Interviewer: This site on ORF139 mixes greasy helical side chains with charged neighbours and a polar loop. How does an antibody cover the grease without stranding a charge or a hydrogen-bonding group?
The target: MERLDRDKALEILNKTSIVLQNQEDFNVSEVRDVYGAKCVTIGYDTEDYFLIYDNNKLTLNSKPNDSGFDNTVTVNSFEDILNTIGEED
The starting Fv: VH: QVQLVQSGAEVKKPGASVKVSCKASGYTFTSDYMHWVRQAPGQGLEWIGKIHPESDLIHFNQKFEDRATLTVDRSTSTVYMELSSLRSEDTAVYYCAKELYLALAYWGQGTTVTVSS VL: DIQMTQSPSSLSASVGDRVTITCRTSGNRFIFIAWYQQKPGKAPKLLIYNIKNLEDAVPSRFSGSGSGTDYTLTISSLQPEDFATYYCQHNSILSSTFGGGTKVEIK

The two are predicted to dock like this:
Amino acid sequence: MERLDRDKALEILNKTSIVLQNQEDFNVSEVRDVYGAKCVTIGYDTEDYFLIYDNNKLTLNSKPNDSGFDNTVTVNSFEDILNTIGEED
Amino acid sequence: QVQLVQSGAEVKKPGASVKVSCKASGYTFTSDYMHWVRQAPGQGLEWIGKIHPESDLIHFNQKFEDRATLTVDRSTSTVYMELSSLRSEDTAVYYCAKELYLALAYWGQGTTVTVSS
Amino acid sequence: DIQMTQSPSSLSASVGDRVTITCRTSGNRFIFIAWYQQKPGKAPKLLIYNIKNLEDAVPSRFSGSGSGTDYTLTISSLQPEDFATYYCQHNSILSSTFGGGTKVEIK
Repeated sequence: MERLDRDKALEILNKTSIVLQNQEDFNVSEVRDVYGAKCVTIGYDTEDYFLIYDNNKLTLNSKPNDSGFDNTVTVNSFEDILNTIGEED
Repeated sequence: QVQLVQSGAEVKKPGASVKVSCKASGYTFTSDYMHWVRQAPGQGLEWIGKIHPESDLIHFNQKFEDRATLTVDRSTSTVYMELSSLRSEDTAVYYCAKELYLALAYWGQGTTVTVSS
Repeated sequence: DIQMTQSPSSLSASVGDRVTITCRTSGNRFIFIAWYQQKPGKAPKLLIYNIKNLEDAVPSRFSGSGSGTDYTLTISSLQPEDFATYYCQHNSILSSTFGGGTKVEIK
């Protein structure tokens, strides 16, 4: 199911921000509002990831371009986020 | 206020099974994993496994994978751990514990399981 | 799975002493550490989550630190109520491991 409930998405966003904030290899933001979407930015190694909740979907985005992102992955858990970041490394 | 209330003490014979319940009250039942941890007399903490109450995702310590079963009853906000083929070394206090931010923030009171002839 | 080596297994200290307990991990990637206090006959109590975040209502004399493979719990000024057994825990996405525990005795 691509749709994710807002309260569950906020739990994942908050968990990601809090759990990764003390990891030496990560540079993670607080949960932010960006043009009506909820966002956490995640720096890991040489890559920046943008965890975005918009339109009832939570996506992990990377490799920004002029109009969006070259990579977008739908995620449904903190586990999905770490697995996605770990696979690209 | 999150509270985890476990079922009462059990005395079992070797070869039997035991099923321990953990009832959650307060809001956080579905938000993250429920863990099971045991502690034999005079020993340290030993992780058994975890279940996500909403998605039914389960992960086990490999040591218990063949004998342990985790289930959930969402209508009563209760998680169950069943351990089969009991041995005397399974004598322990069994705890449920609720995960928050990858740490076990809330613990049940413990359930003593005694396995003896 | 990540192995956890906790040291020392026991120690004795006086009220007011600074106490340091160490956990070492077999891996250094995606390491999520929590610390627990357990008194006899009671369930463990969370002290520190996410390496250094103090749980609510836990006294500020407790602190956590570490990176890579080395993590510590420090009690800056030991109090009589701090005699207990302490455990570190690594909680990965798929599994969890506890350290062997450290029994702290007050002289």

Designer: Every structure and binding effect here is computed, not measured. Antibody residues carry H: or L: and are numbered sequentially along each chain; target residues have no prefix. At the start, H:D32 and H:E99 pair with K15, and H:E54 with K8. H:Y101, H:L102 and L:F32 cover V19, while L:N50 and L:N53 hydrogen-bond to N22.

Interviewer: Claim: L:F30L binds better than the starting design. Agree or disagree?

Designer: Disagree; it is predicted to be about equal, so the start stays. Phenylalanine lies against F26, Y44 and G86, while leucine reaches only F26. The wider coverage seems dispensable.

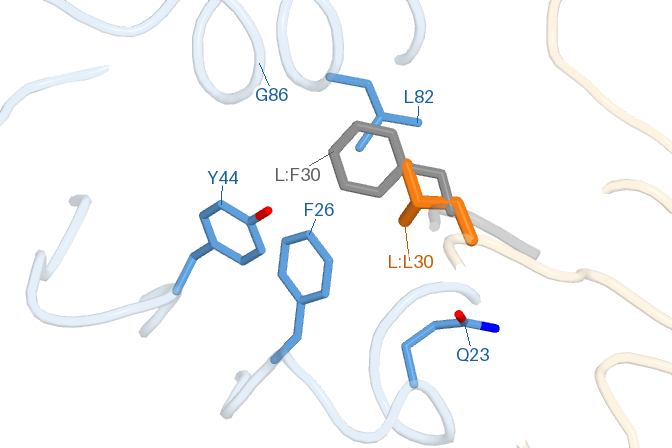
L:F30L near F26, Y44 and G86, with the old side chain gray, the new one orange and target residues blue. The close-ups each come from a single predicted structure, whose polar contacts are dashed; the description keeps to bonds found in a majority of the models.

Interviewer: Does L:R29N tend to improve or spoil binding?

Designer: It spoils predicted binding. Arginine hydrogen-bonds to Y44 and forms a salt bridge with D89. Asparagine holds no steady contact, probably because it is short and uncharged.

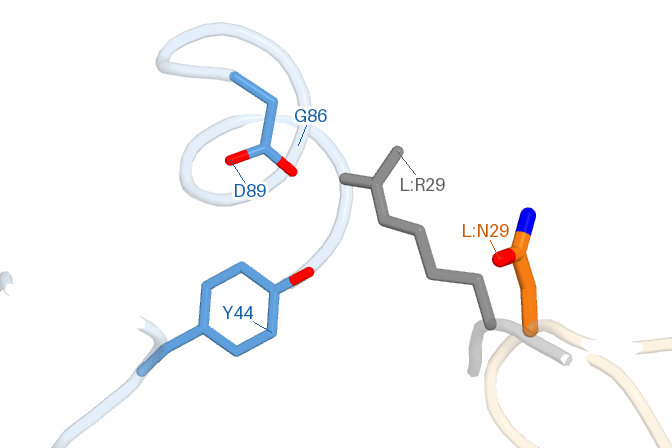
L:R29N with Y44, G86 and D89.

Interviewer: How does L:I51R/L:N53L change binding?

Designer: It badly erodes modelled binding. Both positions let go of N22, and leucine cannot replace asparagine's hydrogen bond. Neighbouring bonds to V19 and Q23 also vanish. Either edit could be responsible.

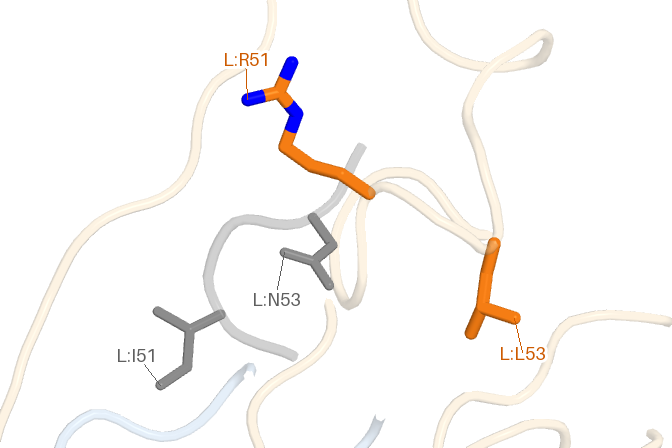
L:I51R/L:N53L, with the old binder laid onto the new pose and no target residue close enough to draw.

Interviewer: Claim: L:F30P/L:N53D beats the best design so far. Agree?

Designer: Disagree; the prediction is about level, and neither edit is kept. Proline touches Q23 instead of the aromatic residues, and aspartate preserves the bond to N22. L:R29 trades Y44 and D89 for salt bridges with E24 and D25, which may compensate.

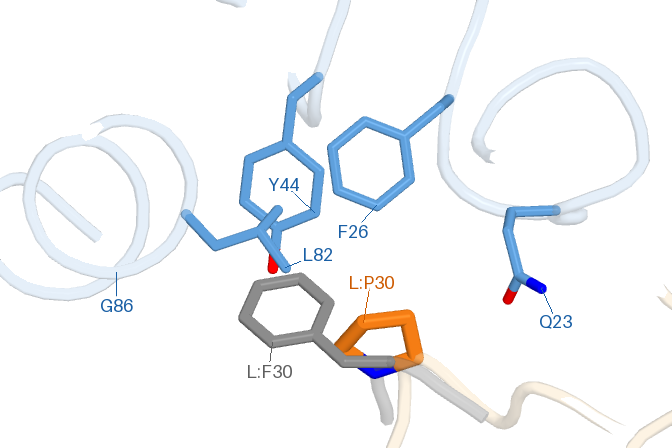
L:F30P with Q23, F26 and Y44.

Interviewer: Does H:S31G/L:R29H/L:N50H help or hurt?

Designer: It hurts greatly in the prediction, leaving no reliable pose. H:S31 only grazes E11, but the other edits remove arginine's salt bridge and an asparagine bonded to the I18 and V19 backbone. The blame cannot be divided.

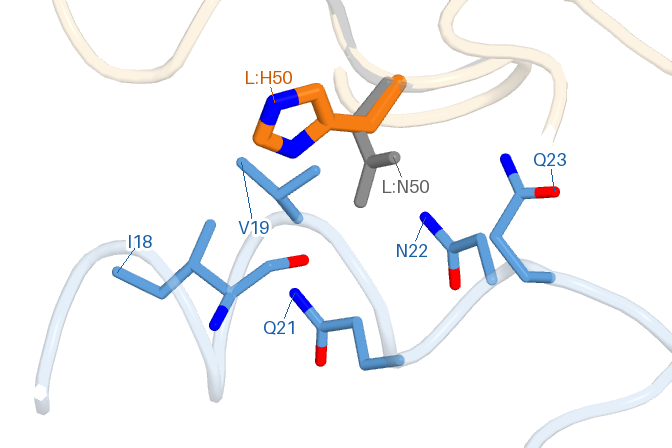
L:N50H laid onto the earlier pose, near I18, V19 and N22.

Interviewer: What does H:E54N/L:F32Y do to binding?

Designer: It weakens predicted binding. Asparagine gives up the salt bridge to K8, and tyrosine keeps V19 and Q23 but loses L20 and L82. Its hydroxyl may suit that greasy patch poorly, though the lost charge could also explain the drop.

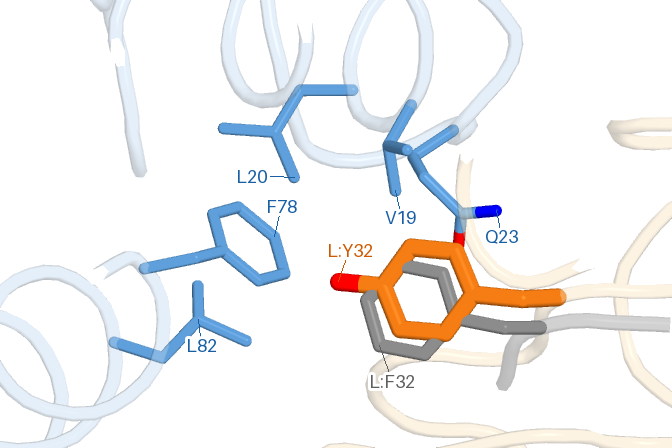
L:F32Y with V19, L20, Q23 and L82.

Interviewer: Claim: L:F30I/L:F32Y is the better binder. Agree?

Designer: Disagree; it is computed to be far worse. Isoleucine keeps F26 and adds Q23 but loses Y44 and G86. Tyrosine holds only V19, and L:R29 loses its salt bridge. Thinning two neighbouring contacts together may be too costly.

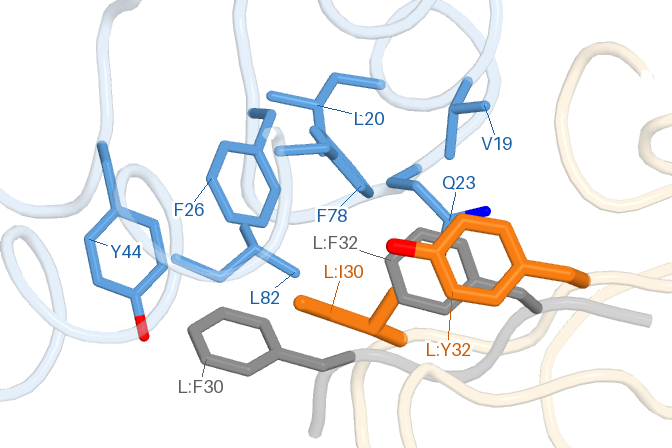
L:F30I/L:F32Y with V19, Q23, F26 and L82.

Interviewer: Does H:L57K/L:F32W improve or spoil binding?

Designer: It improves predicted binding and becomes the best design so far. Tryptophan loses L20 but reaches F78 and hydrogen-bonds to the V19 backbone, which phenylalanine's ring cannot do. Lysine brushes E79, where leucine had no steady partner. Tryptophan looks the likelier contributor, but neither edit is isolated.

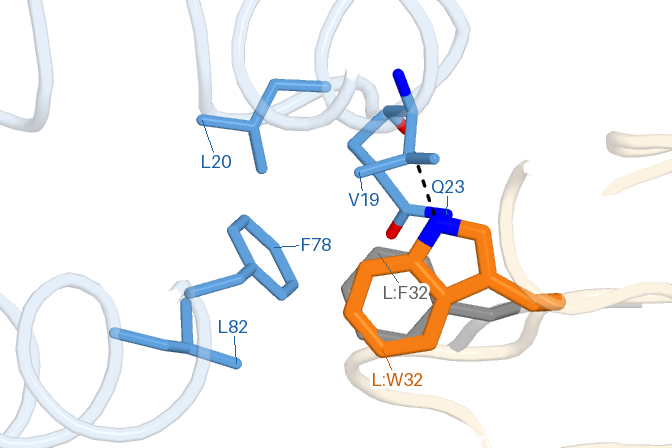
L:F32W with V19, Q23, F78 and L82.

Interviewer: How does L:R29T/L:N50F change binding?

Designer: It sharply erodes modelled binding, and no dependable pose emerges. Threonine lacks arginine's reach and charge, and phenylalanine's ring cannot reproduce asparagine's hydrogen bond to the I18 backbone.

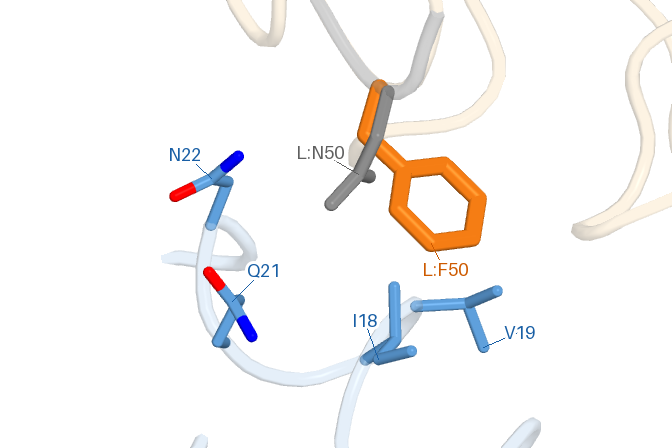
L:N50F laid onto the earlier pose, near I18, V19 and N22.

Interviewer: Claim: H:Y101H/L:W32Q outdoes the best design so far. Agree?

Designer: Disagree; it is predicted to be much worse. Histidine keeps I18 but loses K15. Glutamine retains the V19 backbone bond but leaves Q23, F78 and L82. That bond apparently cannot make up for shrinking both aromatic side chains.

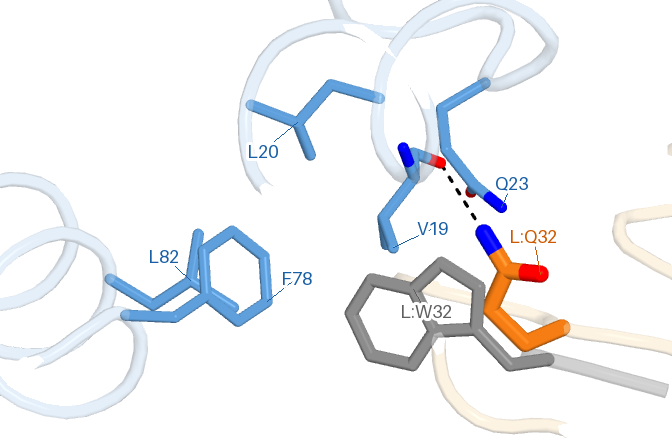
L:W32Q with V19, Q23, F78 and L82.

Interviewer: Does L:F30I/L:W32M/L:N50Q help or hurt?

Designer: It hurts predicted binding severely, with no trustworthy pose to inspect. The rings covering F26, F78 and L82 are gone, and the amide bonded to I18 sits on a longer arm. Any of these could matter.

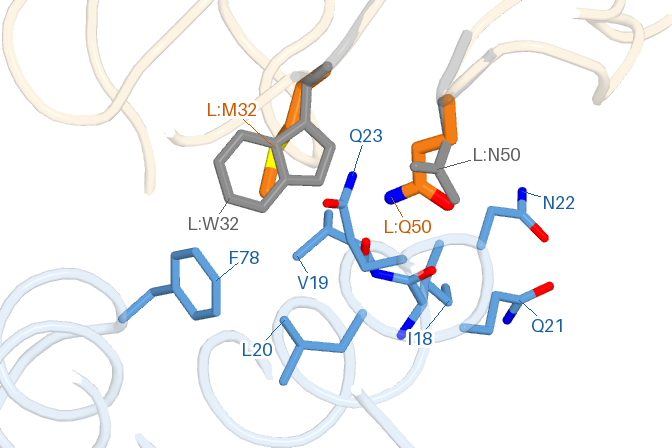
L:W32M/L:N50Q laid onto the earlier pose, near I18, V19, N22 and F78.

Interviewer: What is the effect of L:F30T/L:Y49F/L:N53Y?

Designer: Computed binding falls steeply, and the pose is uncertain. Framework residue L:Y49 only skims I18. Losing the ring on F26 and crowding N22 with tyrosine are plausible causes, though neither is established.

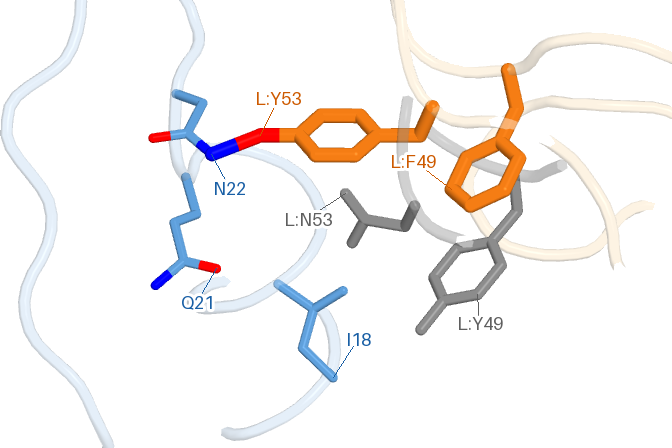
L:Y49F/L:N53Y with I18, Q21 and N22.

Interviewer: Claim: H:D32P/H:Y33S/H:H59N binds better. Agree?

Designer: Disagree; it is predicted to be far worse, and the pose shifts. Proline removes a salt bridge to K15 and merely grazes E11, while serine and asparagine lose light contacts with E79. The charge pair may help position the heavy chain.

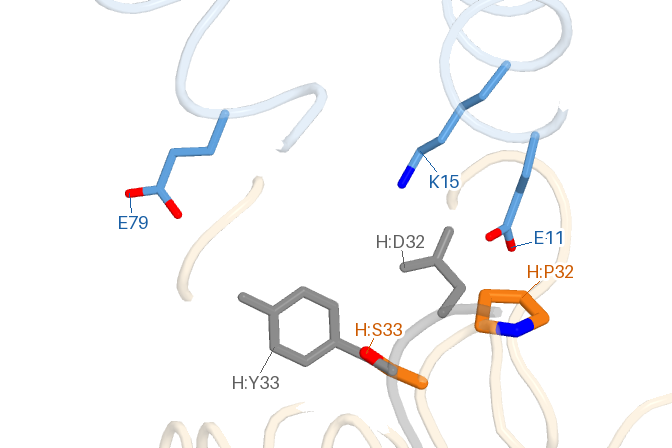
H:D32P/H:Y33S with E11, K15 and E79.

Interviewer: Does H:L102M/L:I93L/L:L94K improve or spoil binding?

Designer: It improves modelled binding, and all three edits carry forward. Methionine keeps K15 and V19, and L:L93 keeps F78 and L82 while leaving E79. L:K94, like its predecessor, has no steady partner. H:Y101 gains contact with V19, but the contacts do not clearly explain the improvement.

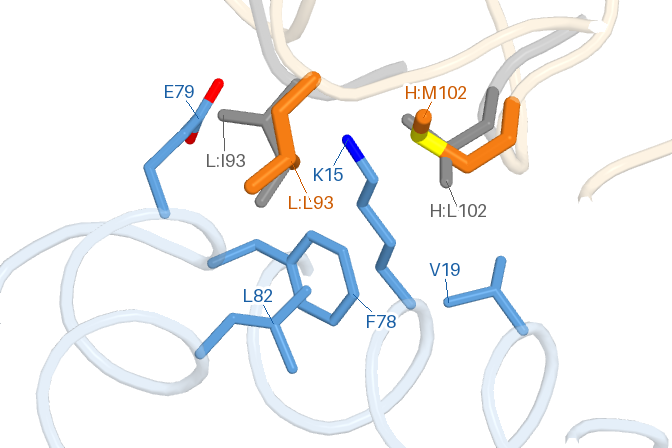
H:L102M/L:I93L with K15, V19, F78 and L82.

Interviewer: How does L:R29S/L:Y49N/L:I51P change binding?

Designer: It greatly erodes predicted binding. The replaced residues make only glancing contacts at this stage, yet L:W32 and L:N50 lose their bonds to the V19 and I18 backbone. The edits may disturb the loops supporting those residues.

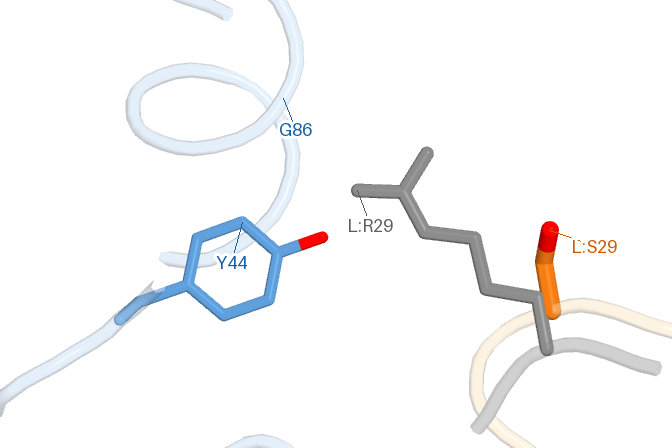
L:R29S with Y44 and G86.

Interviewer: Claim: L:F30Y beats the best design so far. Agree?

Designer: Disagree; it is computed to be about equal and is not kept. Either ring rests on F26 and L82. L:R29 regains its salt bridge to D89, without evident benefit.

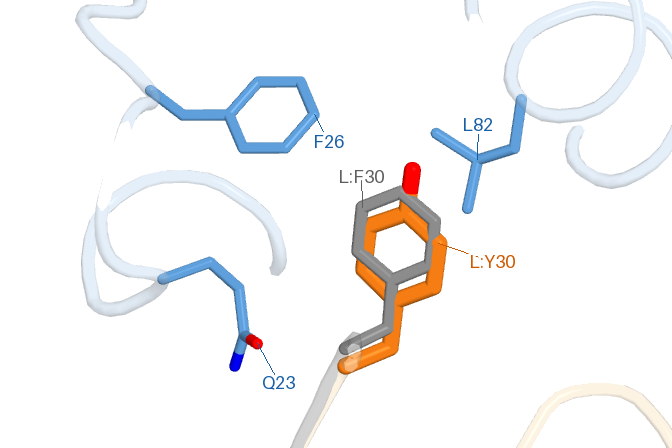
L:F30Y with Q23, F26 and L82.

Interviewer: Does L:I31K help or hurt?

Designer: It helps in the prediction and becomes the best design so far. The position's backbone bond to Q23 persists. L:R29 gains a bond to the E24 backbone and L:F30 gains Q23 and E87, although L:W32 loses L82. Lysine forms no salt bridge, so it may act by resettling the loop or complementing this acidic region from a distance.

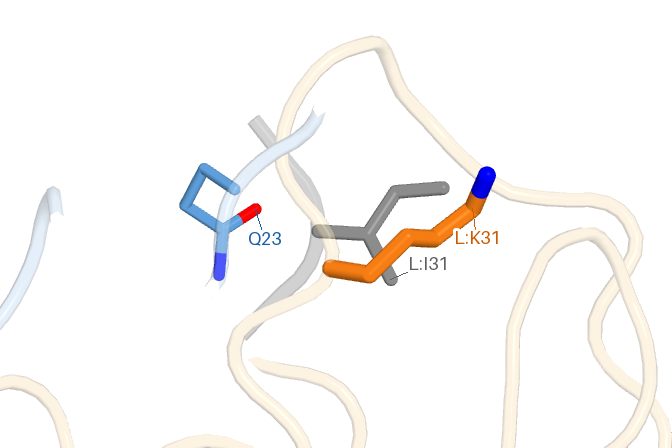
L:I31K beside Q23.

Interviewer: What does L:W32L/L:K52Q/L:L93N do to binding?

Designer: It lowers predicted binding. Glutamine adds a hydrogen bond to N22, and asparagine bonds to N83 and the E79 backbone but leaves F78. Leucine keeps only packing against V19, losing tryptophan's backbone bond, Q23 and F78. The new polar bonds apparently do not repay those losses.

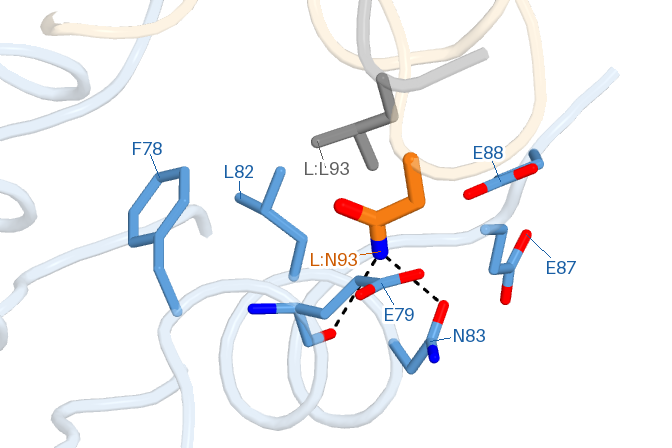
L:L93N with F78, E79, L82 and N83.

Interviewer: Which design comes out best overall?

Designer: The candidate carrying H:L57K/H:L102M/L:I31K/L:F32W/L:I93L/L:L94K. It is predicted to bind far better than the start, with a confidently modelled interface.
Its sequence: VH: QVQLVQSGAEVKKPGASVKVSCKASGYTFTSDYMHWVRQAPGQGLEWIGKIHPESDKIHFNQKFEDRATLTVDRSTSTVYMELSSLRSEDTAVYYCAKELYMALAYWGQGTTVTVSS VL: DIQMTQSPSSLSASVGDRVTITCRTSGNRFKWIAWYQQKPGKAPKLLIYNIKNLEDAVPSRFSGSGSGTDYTLTISSLQPEDFATYYCQHNSLKSSTFGGGTKVEIK

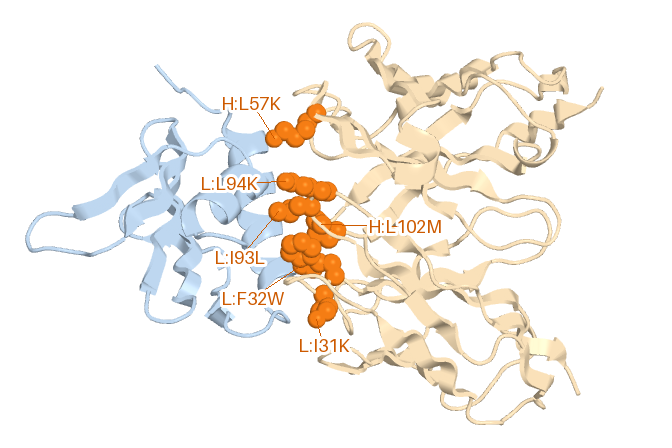
The final complex, with the target pale blue, the binder pale orange and the changed side chains as orange spheres.

Interviewer: What does this target want from a binder?

Designer: The predictions favor broad nonpolar cover over I18, V19, F78 and L82, supplied by H:Y101, H:M102, L:W32 and L:L93, with tryptophan also bonding to the V19 backbone. Around N22, they favor small polar side chains, as in L:N50 and L:N53.

The favored design also matches charges: H:D32 and H:E99 with K15, H:E54 with K8, and H:K57 with E79. Near the acidic loop, it keeps L:R29 and benefits from L:K31. L:F30 is more forgiving, accepting leucine or tyrosine.

The predictions argue against shortening L:R29, shrinking L:W32, putting bulk at L:N50 or L:N53, and removing the acids facing K8 and K15. Except for L:R29, those warnings come from combined edits, so each position's share remains uncertain.